Q: The target is fungal 40S ribosomal protein S15: MGLMNKLRKARLAAQPNEKPPVVKTHLRNMIVVPEMIGSVIGVYNGKTFNQVEIKPEMVGHYLGEFSITYTPVRHGGKGKGGSKLLPF

The starting binder is a nanobody: QVQLVESGGSLVQPGGSLRLSCAASGRNFKLLKMGWFRQAPGKEREFVAAIIWITGITNYADSAKGRFTLSRDNTKNTVYLQMNSLKPDDTAVYYCAAKELVPVSEGRPPEIYWGQGTQVTVSS

Numbering each chain sequentially, how does the nanobody sit?

A: Its CDR3 lies against the target's I31, H61, Y62 and F66, while CDR2 covers the target's K55, E57, M58, F66 and I68. The target's last residue, F88, nestles among the binder's K33, F37, A50, A97, K99 and I112. All structures and binding effects here are computed, and only experiments could confirm them.

Q: Would the S105N variant outcompete the starting design?

A: Plausibly not; they are predicted to be evenly matched. Neither serine nor asparagine at this CDR3 position keeps hold of the target, so the start remains the working design.

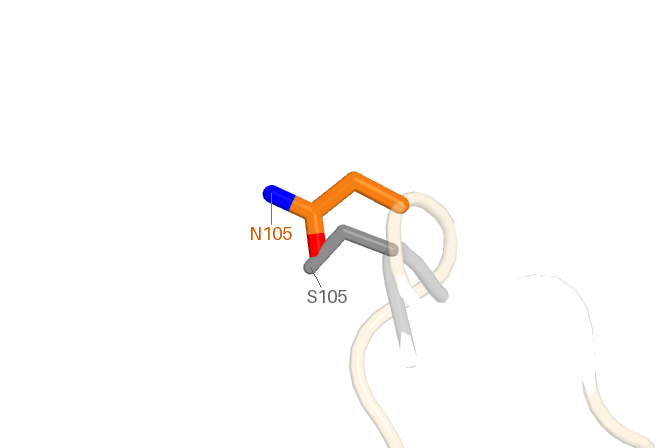
S105N, with the old side chain gray and the new one orange; target residues would be blue, but none is near enough to draw. Each close-up shows one of several predicted models, with close polar atoms joined by dashes; a bond that most other predictions lack is treated as absent in the text.

Q: Does binding survive N59L intact?

A: Yes, the prediction is about the same. In CDR2, asparagine rests on the target's I68, and leucine also reaches Y70. The extra hydrophobic contact brings no evident benefit and is not kept.

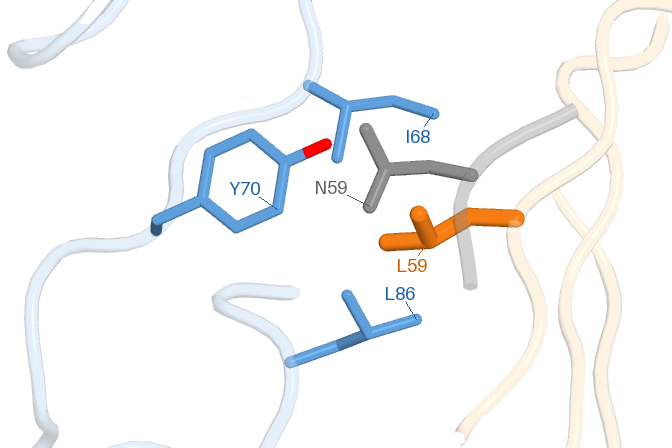
N59L beside the target's I68, Y70 and L86.

Q: Would the V104Q variant bind less well than the working design?

A: Yes, it is expected to bind less well. This CDR3 valine fits against the target's I31, H61 and Y62, and its backbone hydrogen-bonds to that of G60. Glutamine yields no reliable placement, perhaps because it is too long and polar for the patch.

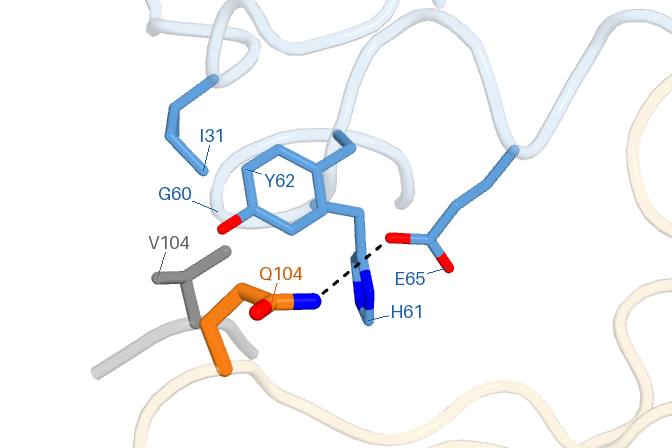
V104Q near the target's I31, G60, H61 and Y62.

Q: Is this binder improved by L101V?

A: It appears not; modelled binding worsens. The CDR3 leucine lies on the target's H61 and F66, and with valine the docking becomes uncertain. The shorter side chain may fall short of those rings.

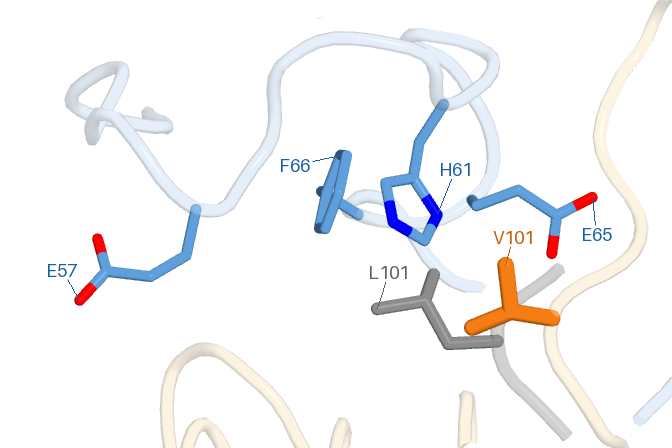
L101V near the target's H61, E65 and F66.

Q: Briefly: I57T+V104P and binding?

A: Predicted binding improves, and this becomes the working design. In CDR2, I57 only grazes the target's Q51, and threonine makes no lasting contact. Proline at 104 keeps the target's I31 and Y62 but gives up the G60 hydrogen bond. The contacts don't explain the gain. Proline may stiffen the loop, but neither replacement is tested alone.

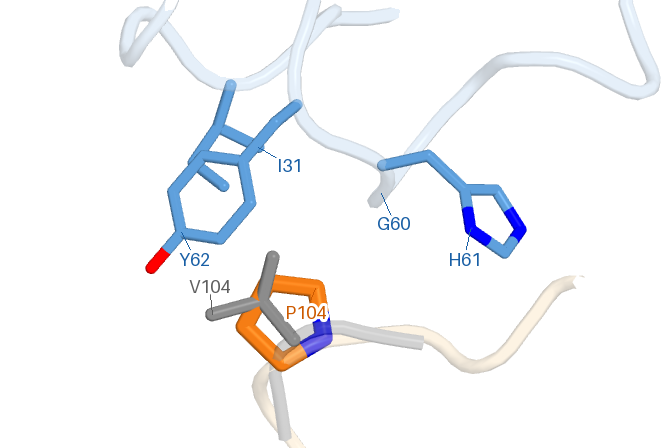
V104P against the target's I31, G60, H61 and Y62.

Q: Would the L32I+I54M variant outcompete the working design?

A: No, it is predicted to lose. At CDR1 position 32, isoleucine touches the target's E65 and F66 as leucine does. In CDR2, methionine keeps isoleucine's contacts with the target's E57, M58 and F66 but loses K55, and the binder shifts. Side-chain shape may matter here, though either replacement could be responsible.

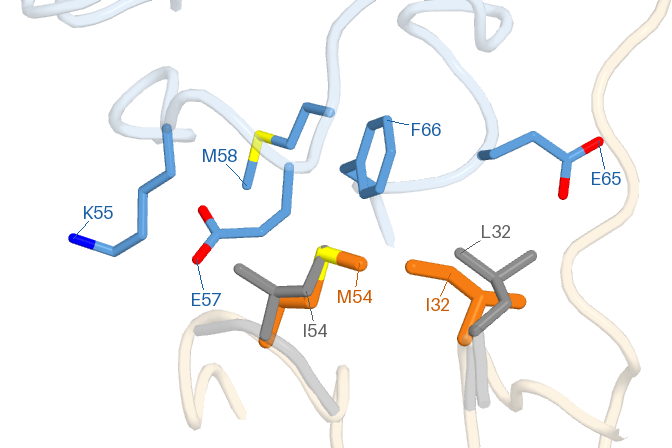
L32I+I54M with the target's K55, E57, M58, E65 and F66.

Q: Does binding survive K33M+A97Y intact?

A: No, it weakens sharply in the prediction. K33 in CDR1 and A97 in CDR3 both line the pocket for the target's F88, and the variant has no dependable binding mode. Tyrosine could crowd that ring out, or losing lysine's charge could hurt.

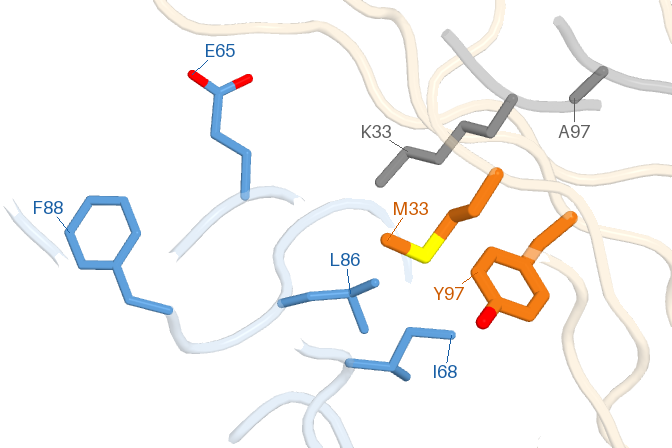
K33M+A97Y near the target's I68, L86 and F88.

Q: Would the N59I+K99R+P109V variant bind less well than the working design?

A: No, it is expected to bind better, and all three replacements carry forward. In CDR3, arginine keeps lysine's packing and hydrogen bond with the target's F88. Its broader charged tip adds a salt bridge to E65 and a hydrogen bond to H75, and it also contacts L86. I59 extends from the target's I68 to T69 and Y70, while CDR3's V109 brushes H75 and G76, which proline does not.

The binder also shifts: its L32 leaves the target's E65 and F66, its K30 and L31 meet the target's E57, and K30 forms a salt bridge there. This variant alone cannot divide the credit.

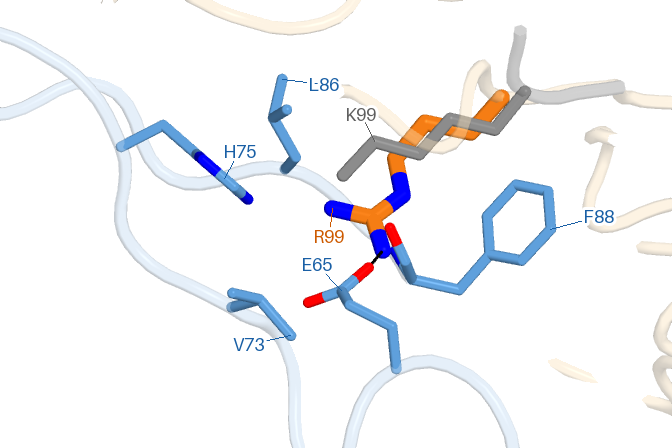
K99R with the target's E65, H75, L86 and F88, the old binder overlaid on the new pose.

Q: Is this binder improved by P103H?

A: It appears not; computed binding is far worse. This CDR3 proline sits against the target's H61, whereas histidine only skims V59 and H61. The binder moves, and its K30 and L31 lose the target's E57. Proline's compact ring probably holds the loop in a useful shape.

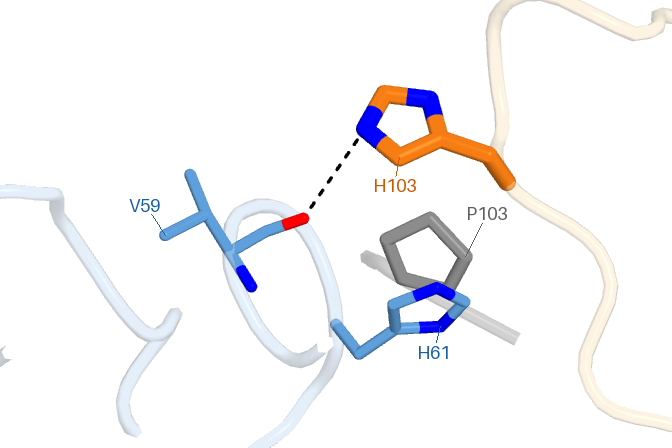
P103H by the target's V59 and H61, the old binder overlaid on the new pose.

Q: Briefly: L31M+L101A+V109R and binding?

A: The model has it severely impaired. M31 loses leucine's contacts with the target's E57 and H61. A101 gives up the target's E65 and F66 and just grazes H61, while R109 finds no partner. The binder shifts and its K30 salt bridge goes. Trimming position 101 echoes L101V, but any of the three could contribute.

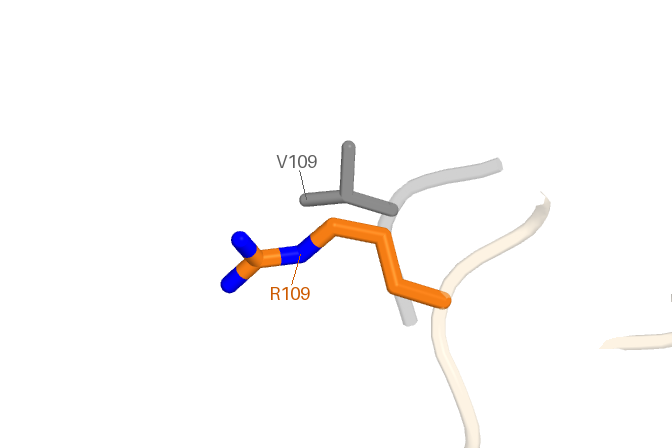
V109R, with no target residue near enough to draw, the old binder overlaid on the new pose.

Q: Would the V109P variant outcompete the working design?

A: No, the prediction has it losing. Restoring proline removes the light touch on the target's H75 and G76. The binder's L32 returns to the target's E65 and F66, while K30 and L31 leave E57. Valine thus seems to help, perhaps through loop shape more than direct contact.

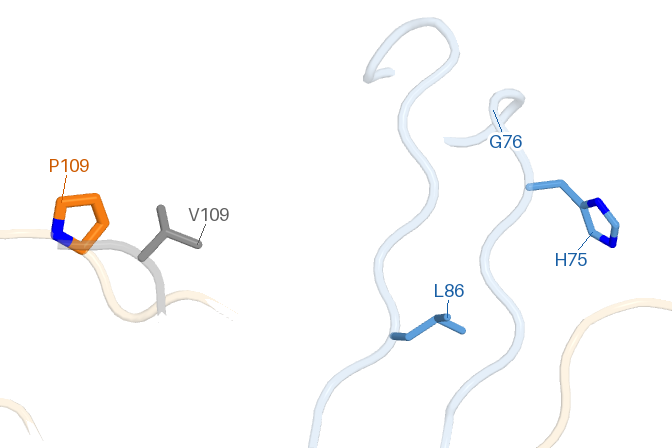
V109P near the target's H75, G76 and L86.

Q: Does binding survive T55S+L101T intact?

A: No, predicted binding drops steeply, and no trustworthy pose emerges. T55 in CDR2 lightly touches the target's V52, E53, M58 and F66, while L101 rests on E65 and F66. Both side chains shrink, and position 101 turns polar, though this pair cannot show which matters.

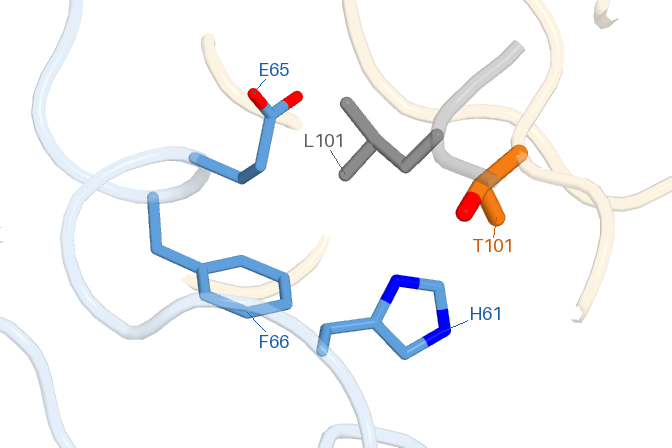
L101T near the target's H61, E65 and F66, overlaid on the earlier design's pose.

Q: Would the V102K variant bind less well than the working design?

A: Yes, far less well by the prediction. Both side chains at this CDR3 position merely brush the target's H61, so direct contacts explain little. The binder's P104 loses the target's H61 and its P110 loses H75, suggesting that lysine disturbs the wider loop.

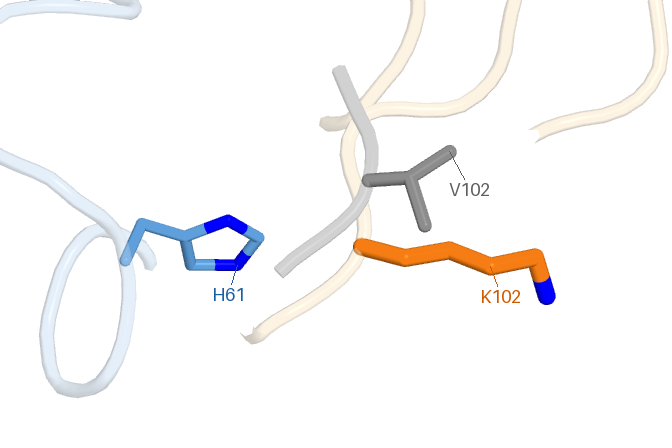
V102K beside the target's H61.

Q: Is this binder improved by I59N?

A: It appears not; the prediction hardly changes. Asparagine drops the target's T69 but keeps I68 and Y70, hydrogen-bonding to the latter. As with N59L, the position looks tolerant, and isoleucine stays.

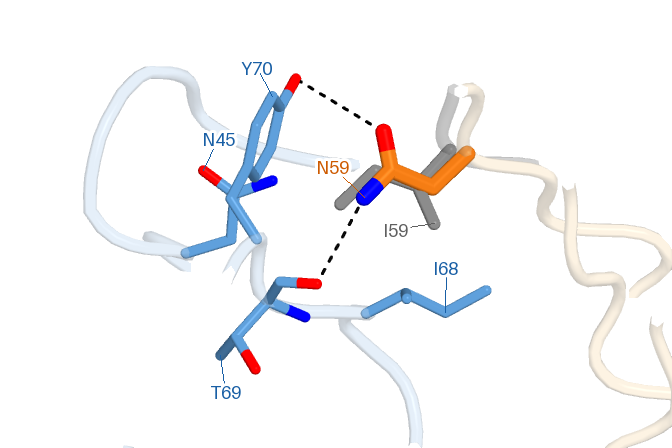
I59N with the target's I68, T69 and Y70.

Q: Briefly: I59N+V102R and binding?

A: The pair is expected to impair it. N59 now touches only the target's I68. R102 gains the target's Y62 and E65, including a hydrogen bond involving backbone, but the binder's P103 and P104 lose H61 and its L31 loses E57. Since I59N alone is neutral, arginine is the likely cause; like lysine, it may unsettle the loop.

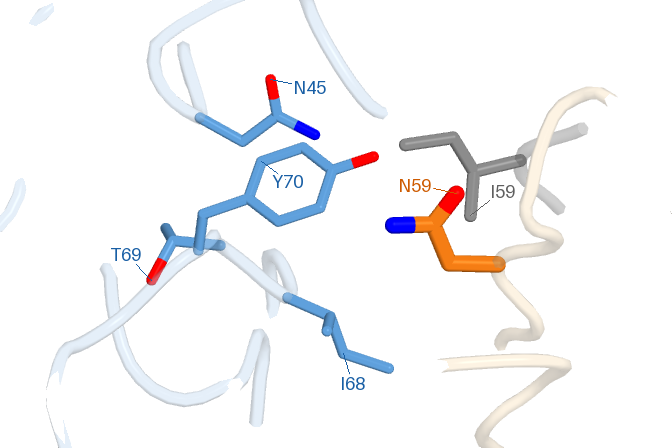
I59N, from the I59N+V102R variant, near the target's I68, T69 and Y70.

Q: Would the P104N+P110S variant outcompete the working design?

A: No, it is predicted to lose by a wide margin. These CDR3 prolines lie on the target's I31, H61 and Y62, and on its H75 and L86, respectively. Neither polar substitute keeps a stable contact, and the binder shifts away from the target's E57. Lost packing and lost rigidity may both count.

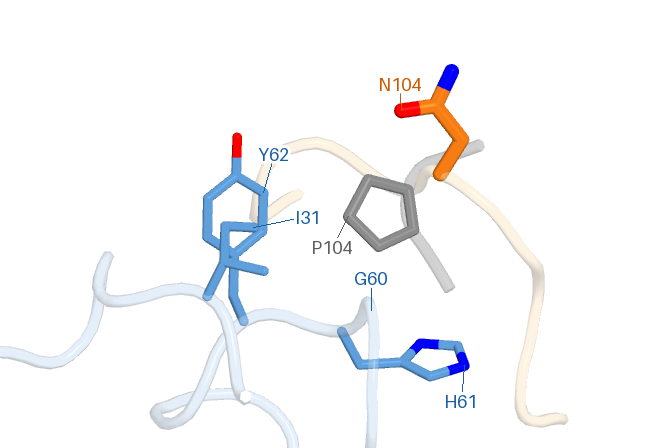
P104N near the target's I31, H61 and Y62.

Q: Does binding survive P104L intact?

A: No, modelled binding falls heavily. Proline's fit against the target's I31, H61 and Y62 gives way to an unresolved pose. Hydrophobicity seems insufficient: valine and proline are accommodated, but leucine, like glutamine, is probably too long.

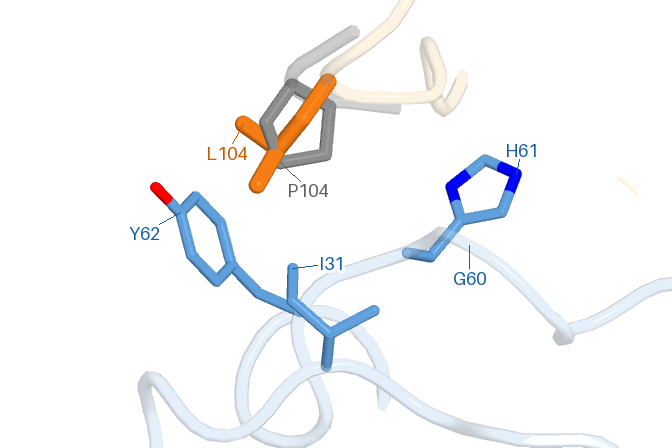
P104L near the target's I31, H61 and Y62, overlaid on the earlier design's pose.

Q: Would the I54D+R99P variant bind less well than the working design?

A: Yes, it is expected to bind much less well, with no convincing placement. Aspartate replaces the isoleucine lying on the target's M58 and F66 and brings negative charge near E57. Proline cannot reproduce arginine's bonds to the target's E65, H75 and F88. Either could be enough.

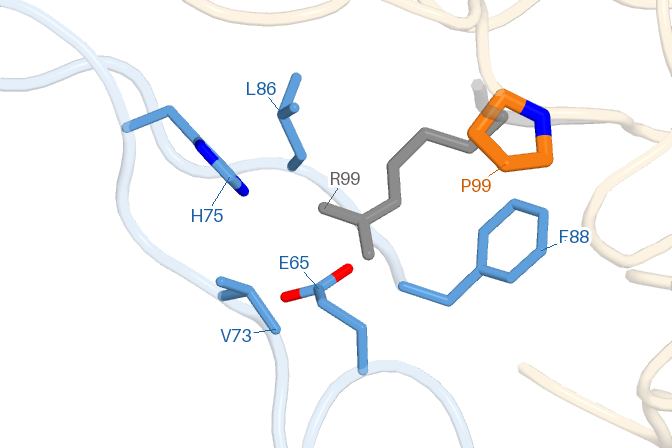
R99P near the target's E65, H75, L86 and F88, overlaid on the earlier design's pose.

Q: Is this binder improved by T55S?

A: It appears so in the prediction, and serine is kept. Where threonine only grazes the target, serine settles against V52 and F66 and hydrogen-bonds to the F66 backbone, as the binder's T57 now does too. Removing a methyl group may let CDR2 sit closer. The gain comes despite losses that include R99's salt bridge to the target's E65, and it points to L101T as the problem in the earlier pair.

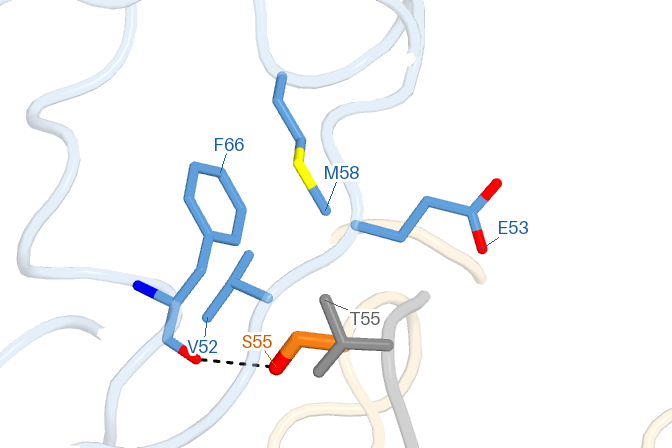
T55S with the target's V52, E53, M58 and F66.

Q: Which design is best overall?

A: The one carrying T55S+I57T+N59I+K99R+V104P+P109V, predicted to bind far better than the start, with a confidently modelled interface.

Its sequence is: QVQLVESGGSLVQPGGSLRLSCAASGRNFKLLKMGWFRQAPGKEREFVAAIIWISGTTIYADSAKGRFTLSRDNTKNTVYLQMNSLKPDDTAVYYCAARELVPPSEGRVPEIYWGQGTQVTVSS

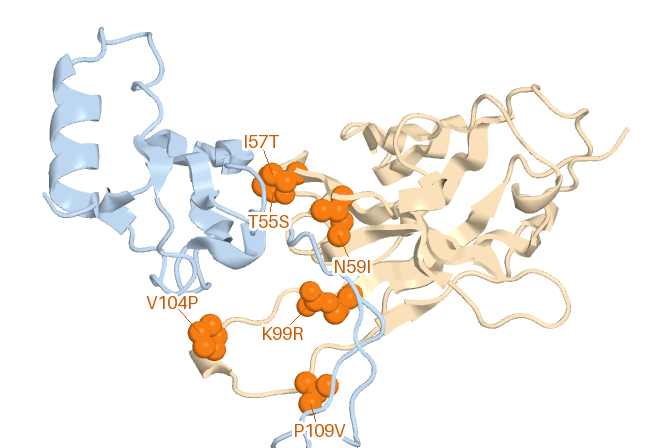
The final complex, target pale blue and binder pale orange, with side chains that differ from the start as orange spheres.

Q: What does this target want from a binder?

A: The predictions favor enclosing the target's F88 with the binder's K33, F37, A50, A97, R99 and I112, and covering its F66 with the hydrophobic I52, I54 and L101. They favor small hydroxyl side chains at binder positions 55 and 57, which hydrogen-bond to the target's backbone, and a pose in which K30 and L31 meet the target's E57. In CDR3, compact P103 and P104 suit the target's I31, H61 and Y62, and valine beats proline at 109.

Binder positions 59 and 105 tolerate the replacements tried. The predictions argue against shortening L101, placing long, positively charged side chains at 102, or putting larger ones at 103 or 104. Bulk in the pocket for the target's F88 and negative charge at binder position 54 also look risky, though each is tested only alongside another replacement.